The target is the copper chaperone PCu(A)C from Alteromonadaceae.

Target sequence: MKKIWLVMLLSSFGVNAHVLFNNTQIRALPPGVPNTAAYFEVTNDTDTAITFVSGEADFAKRVEIHTHEQSGDMMQMRKLDSITVNAHETLVFQPGGLHVMLLGLTGSVKPGEHRQVTLISATGNRYSFTAVAVKPGETMSMHSHQH

Starting binder sequence: GPPGVVRLEDKNGRTATFDVSAFEELLEEAESEADLEDILYTLFIQLAVALENEPDSEIYVSRADFLEKMAAAVKNPEARKKIRSLLDDLLARQ

All structures here were modeled, and every effect on binding is a prediction that no experiment has tested.

## Design 1

The binder received isoleucine in place of Phe23, leucine in place of Asp38 and phenylalanine in place of Leu90. The result was far inferior to the starting design by the score.

Asp38, on the second helix, had formed a salt bridge with target Arg27 and a hydrogen bond to the backbone of target Gly137. Leucine lay against the arginine but could make neither bond. On the first helix, Ile23 only grazed target Val33, whereas Phe23 had covered both it and Leu29. Closer contact between Phe90 and target Asp73 apparently did not offset these losses.

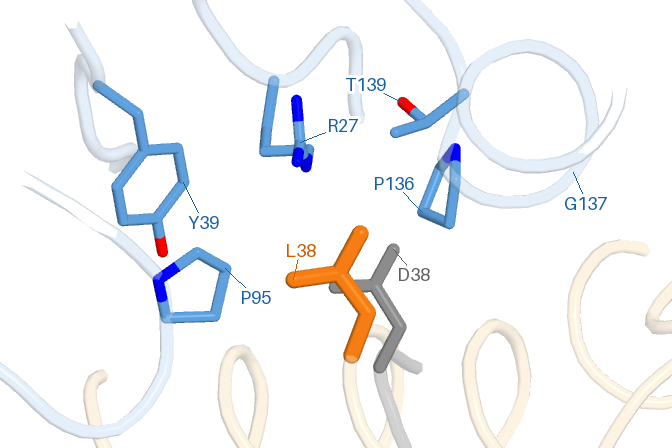
Leucine in place of binder Asp38 near target Arg27, Pro136 and Gly137, with the old side chain gray, the new one orange and target residues blue. Here and below, any dashes link polar atoms that lie close in one sampled model; the description keeps to bonds found in a majority of the models.

## Design 2

With alanine in place of Leu26, valine in place of Gln46 and phenylalanine in place of Leu90, the design was inferior by the score.

Leu26, on the first helix, had touched target Pro30, Lys135 and Pro136, and the small alanine only brushed the last. Val46, on the second helix, stayed against target Val33 but lacked glutamine's hydrogen bonds to the side chain and backbone of target Asn35. Either loss could have mattered. Phe90 again met target Asp73.

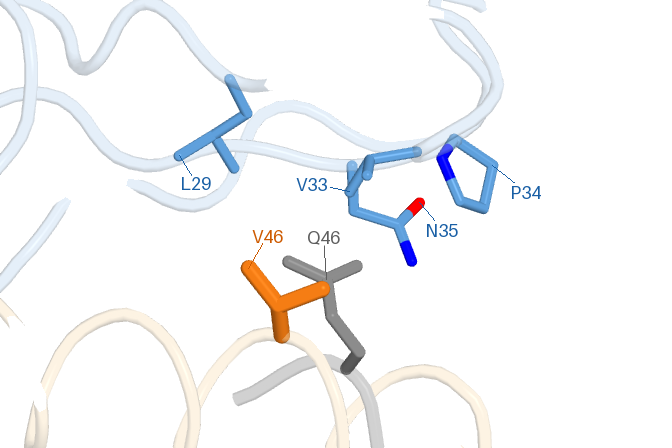
Valine in place of binder Gln46, with target Val33 and Asn35.

## Design 3

Serine in place of Phe23 came together with tryptophan in place of Gln94. By the score, the pair was inferior to the best design so far.

The small, polar serine had no lasting contact with the target, giving up the hydrophobic patch formed by target Leu29 and Val33. That seemed the likelier cause, although Trp94, which settled against target Asp73 at the binder's C-terminus, was not tested separately.

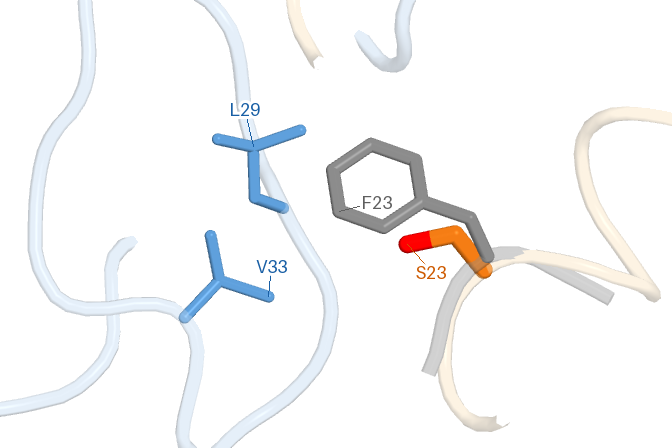
Serine in place of binder Phe23, with target Leu29 and Val33.

## Design 4

This design had tyrosine in place of Asn53, leucine in place of Glu58 and tyrosine in place of Ile59. It scored about level with the best design so far and was not kept.

In the loop before the binder's third strand, Leu58 exchanged a hydrogen bond to target Gln76 for contact with target Arg78. On the strand itself, Tyr59 gained a backbone hydrogen bond with target Met77, while Tyr53 stayed clear of the target. Gains and losses may have canceled.

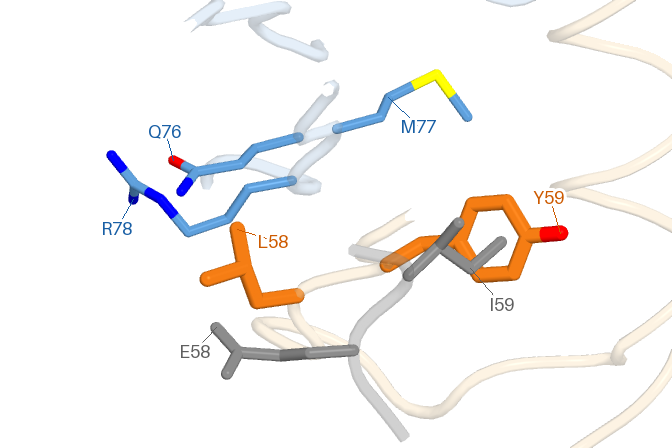
Leucine in place of binder Glu58 and tyrosine in place of Ile59, with target Gln76, Met77 and Arg78.

## Design 5

The swaps were asparagine in place of Ile39, lysine in place of Tyr41 and methionine in place of Ala64. Together they proved inferior by the score.

On the second helix, Ile39 had rested against target Pro136 and Gly137, and polar Asn39 hardly reached the proline. Lys41 kept the tyrosine's contact with target His68 but lost Pro95. Met64 added contact with target Asp73. Reduced nonpolar cover of the two prolines was a plausible cost.

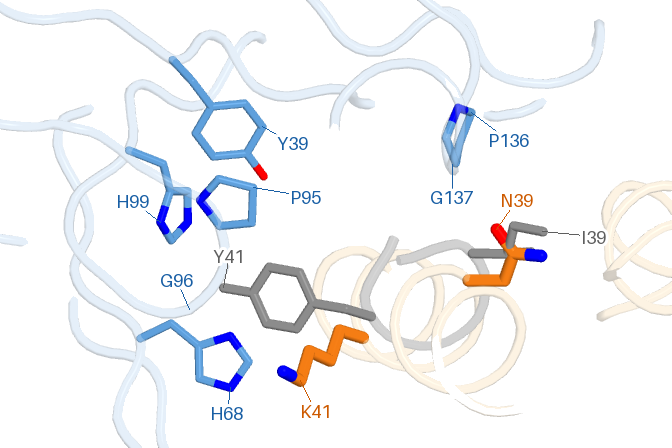
Lysine in place of binder Tyr41 and asparagine in place of Ile39, with target His68, Pro95, Pro136 and Gly137.

## Design 6

Tyrosine in place of Phe44 and tyrosine in place of Gln46, both on the second helix, gave a design that was inferior by the score.

Tyr44 met target Met75 just as phenylalanine had. Tyr46 lay against target Val33 and Pro34 but gave up all contact with Asn35, including the hydrogen bonds. This larger change made position 46 the stronger suspect.

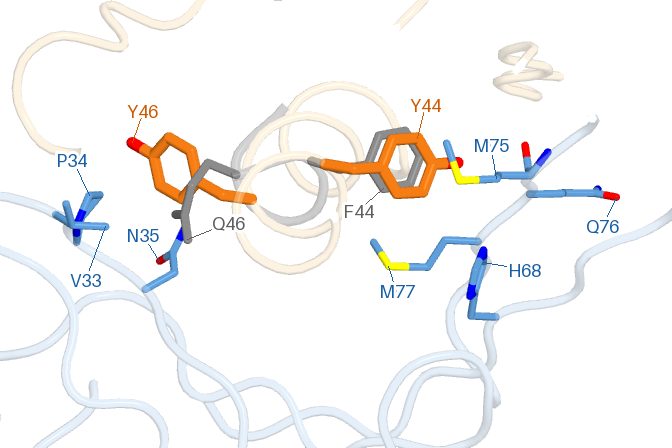
Tyrosine in place of binder Gln46 and of Phe44, with target Val33, Pro34, Asn35 and Met75.

## Design 7

The binder took glutamate in place of Val49 and tyrosine in place of Glu58. The score was essentially unchanged, and the starting design remained the best so far.

Glu49, on the second helix, retained valine's contact with target Leu103, reached Asn35 and formed a salt bridge with target Arg62. It also sat near the negatively charged target Glu64, which may have offset the attraction. Tyr58 traded the hydrogen bond with target Gln76 for contact with Arg78.

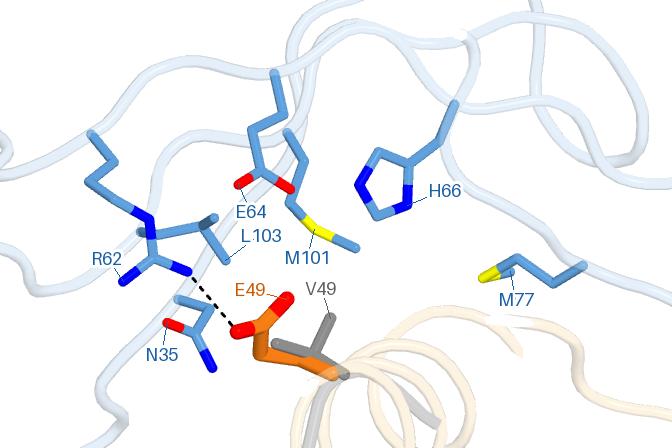
Glutamate in place of binder Val49, with target Asn35, Arg62, Glu64 and Leu103.

## Design 8

Three swaps fell on the second helix: glycine in place of Tyr41, glutamine in place of Thr42 and leucine in place of Gln46. The design was comparable to the best so far by the score and was not carried forward.

Gly41 lost the tyrosine's contacts with target His68 and Pro95. Thr42 had touched only target Leu29, whereas the longer Gln42 also reached Arg27 and Pro136 and hydrogen-bonded to target Tyr39. Leu46 lost the hydrogen bonds to target Asn35 but still touched it and Val33, and added Leu29. These new contacts may have compensated for the missing ring and bonds.

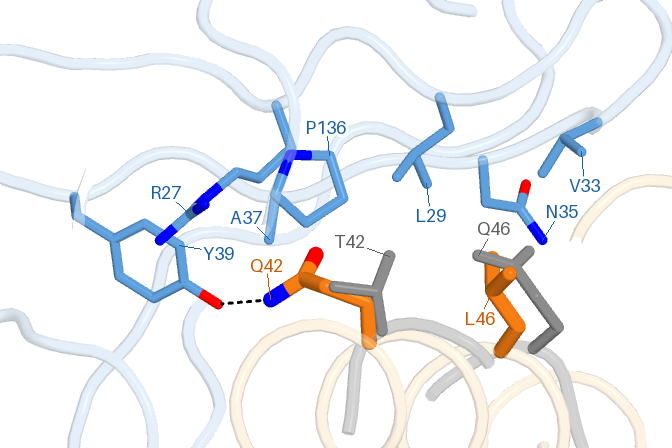
Leucine in place of binder Gln46 and glutamine in place of Thr42, with target Arg27, Leu29, Val33, Asn35 and Tyr39.

## Design 9

Valine in place of Ile59 and lysine in place of Arg63 made a design that was superior by the score. It became the best design so far, and both swaps were carried forward.

Ile59 had only skimmed the target's strand, while Val59 formed a backbone hydrogen bond with target Met77, extending the pairing already made by binder Val61 and target Met75. Lys63, on the third helix, kept arginine's backbone bonds with target Asp73 and its contact with Met75, though not its hydrogen bond to Gln70. Binder Phe66 also came against target Met75, and Val49 against Met101.

Longer strand pairing may have helped, but Tyr59 had made the same bond in design 4 without a net gain. Neither swap could be credited alone.

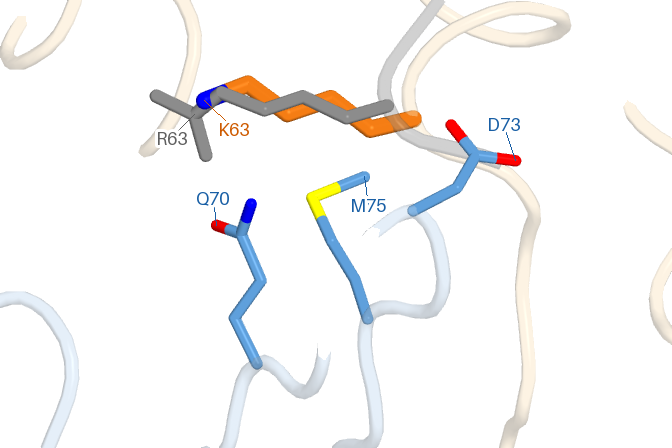
Lysine in place of binder Arg63, with target Gln70, Asp73 and Met75.

## Design 10

This design carried valine in place of Phe23, glutamate in place of Tyr60 and arginine in place of Lys63. The score rated it inferior to design 9.

Val23 touched target Pro30 instead of Leu29 and Val33. On the third strand, Tyr60 had both leaned on target Gln76 and hydrogen-bonded to it, whereas Glu60 met only Met74. The restored Arg63 lacked one of lysine's backbone bonds to target Asp73. With two aromatic rings also gone, the outcome did not settle whether lysine was preferable.

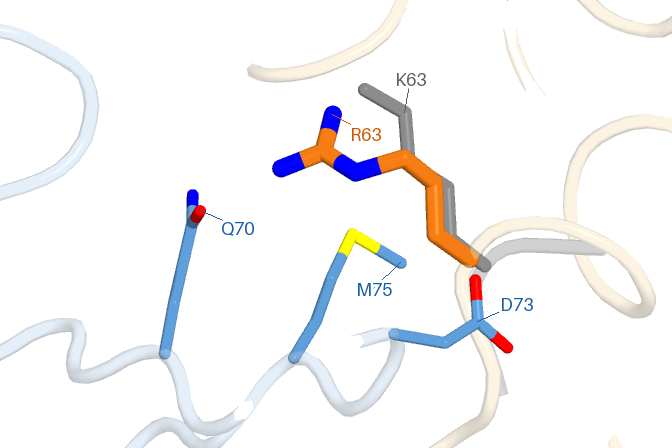
Arginine in place of binder Lys63, with target Gln70, Asp73 and Met75.

## Design 11

With isoleucine in place of Phe23 and arginine in place of Ala48, the binder came out inferior by the score.

Ala48, on the second helix, had touched target Met77. Arginine also reached Met101 and Leu103 and formed a salt bridge with target Glu64, but brought its positive charge near target Arg62. Meanwhile Ile23 made no consistent target contact, and binder Gln46 lost a hydrogen bond to target Asn35. Losing the ring at position 23 may have outweighed anything arginine offered.

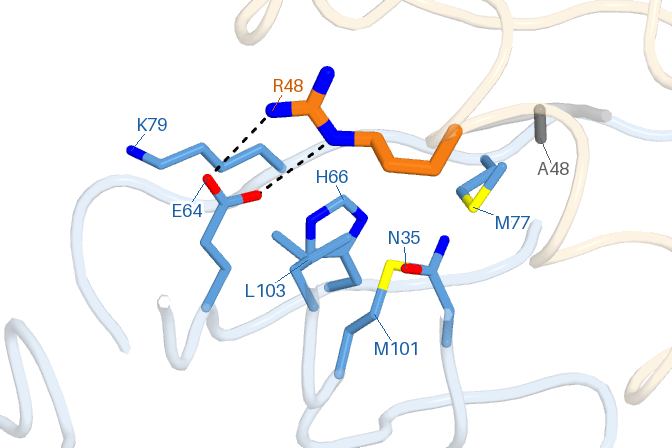
Arginine in place of binder Ala48, with target Glu64, Met77, Met101 and Leu103.

## Design 12

The swaps were histidine in place of Ile39, proline in place of Tyr41 and aspartate in place of Glu58. By the score, this design was far inferior to the best so far.

His39 kept target Pro136 but lost Gly137, and Pro41 kept target His68 but lost Pro95. The shorter Asp58 no longer hydrogen-bonded to target Gln76. Proline lacks a backbone amide hydrogen and may have distorted the second helix, which would fit the loss of the salt bridge between binder Asp38 and target Arg27.

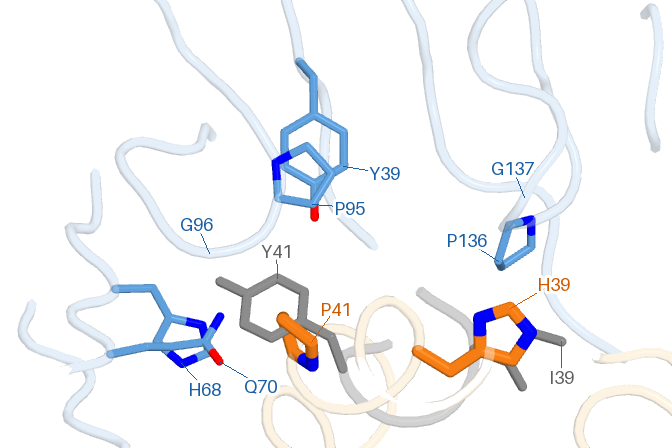
Proline in place of binder Tyr41 and histidine in place of Ile39, with target His68, Pro95, Pro136 and Gly137.

## Design 13

Tyrosine in place of Asp35, aspartate in place of Tyr60 and tryptophan in place of Val61 left the binder far inferior by the score.

Tyr35, on the second helix, kept contact with target Gly137 and added Met140. Asp60, like glutamate before it, left target Gln76 for Met74. Trp61 preserved the backbone bond with target Met75. The contacts did not explain so large a drop, though the bulky tryptophan might have strained the binder's own fold.

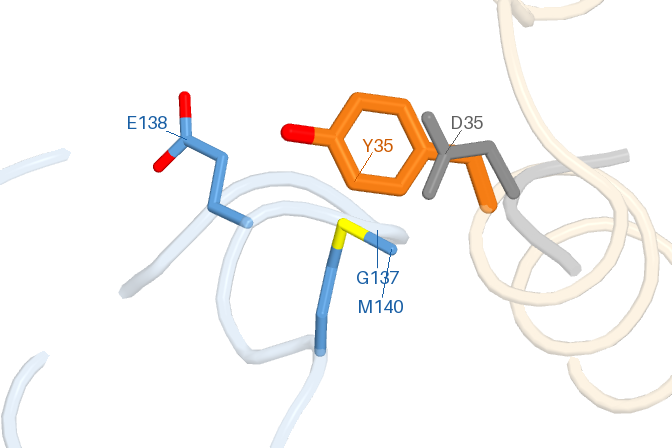
Tyrosine in place of binder Asp35, with target Gly137, Glu138 and Met140.

## Design 14

The binder received tyrosine in place of Asp38, tryptophan in place of Phe44 and methionine in place of Phe66. This combination was inferior by the score.

Tyr38 lay against target Arg27 and Pro136 but, like leucine earlier, lost the salt bridge and the bond to the Gly137 backbone. Met66, on the third helix, fell away from target Met75. Trp44 spread beyond that methionine to target His68, Gln76 and Met77, yet the wider footprint apparently did not make up the difference.

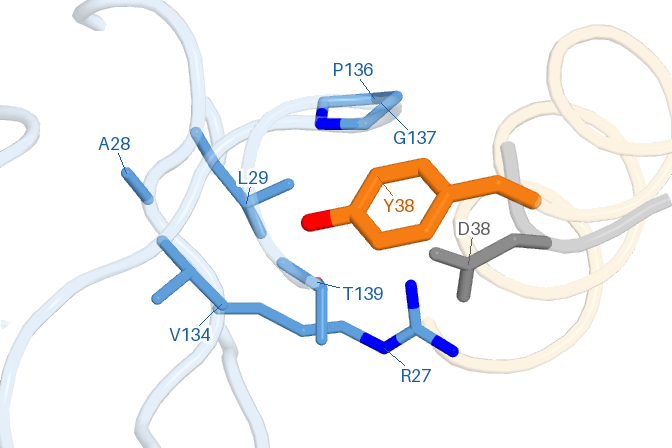
Tyrosine in place of binder Asp38, with target Arg27, Pro136 and Gly137.

## Design 15

This design had glutamate in place of Asp38, valine in place of Ile39 and histidine in place of Leu90. It was superior to design 9 by the score, and all three swaps were kept.

Glu38 preserved the salt bridge with target Arg27, the bond to the Gly137 backbone and the contact with Pro136, and the longer side chain also reached Pro95. Val39 stayed on target Pro136 but left Gly137. On the fourth helix, Leu90 had scarcely reached target Asp73, whereas His90 hydrogen-bonded to it. Binder Gln94 also gained a bond to that aspartate's backbone. Keeping the charge pair while adding polar contacts probably helped, though no swap was isolated.

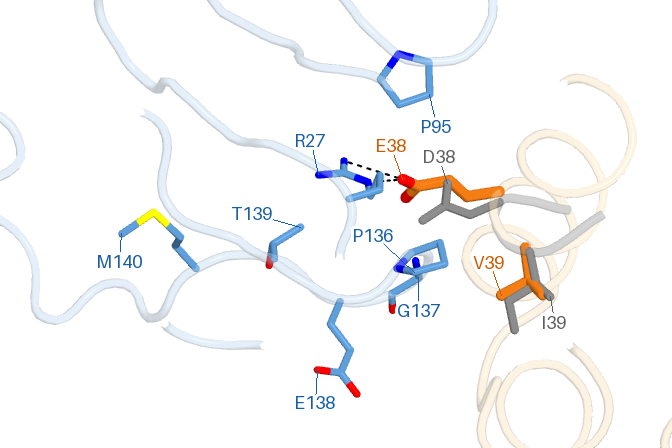
Glutamate in place of binder Asp38 and valine in place of Ile39, with target Arg27, Pro95, Pro136 and Gly137.

## The resulting binder

Design 15 was the best overall and far superior to the start by the score, with a confidently predicted interface. It carried Glu38, Val39, Val59, Lys63 and His90.

Final binder sequence: GPPGVVRLEDKNGRTATFDVSAFEELLEEAESEADLEEVLYTLFIQLAVALENEPDSEVYVSKADFLEKMAAAVKNPEARKKIRSLLDDHLARQ

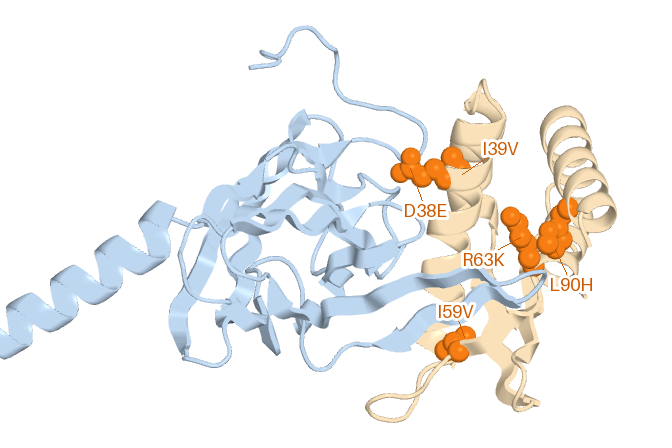
The whole final complex, with the target pale blue, the binder pale orange and the side chains that differ from the start as orange spheres.

## What the target wants

Because swaps always came in groups, these preferences are inferences. The predictions favored an acidic side chain at binder position 38, facing target Arg27, and phenylalanine at 23, covering target Leu29 and Val33. They also favored nonpolar side chains at 26 and 39 against target Pro136. Glutamine at 46 suited target Asn35, although leucine, which still touched it, was tolerated alongside other swaps.

At the other end of the interface, the favored models paired binder Val59 and Val61 with the backbone of target Met77 and Met75. They placed Tyr60 on target Gln76, and Phe44 and Phe66 on target Met75. Target Asp73 took backbone hydrogen bonds from binder positions 63 and 64, and further bonds from His90 and Gln94.

The predictions argued against smaller side chains at binder position 23, uncharged ones at 38, polar ones at 39, acids at 60 and proline within the second helix. New charges at 48 or 49 brought no net gain in the designs tried, perhaps because the neighboring target Arg62 and Glu64 attract and repel them at once.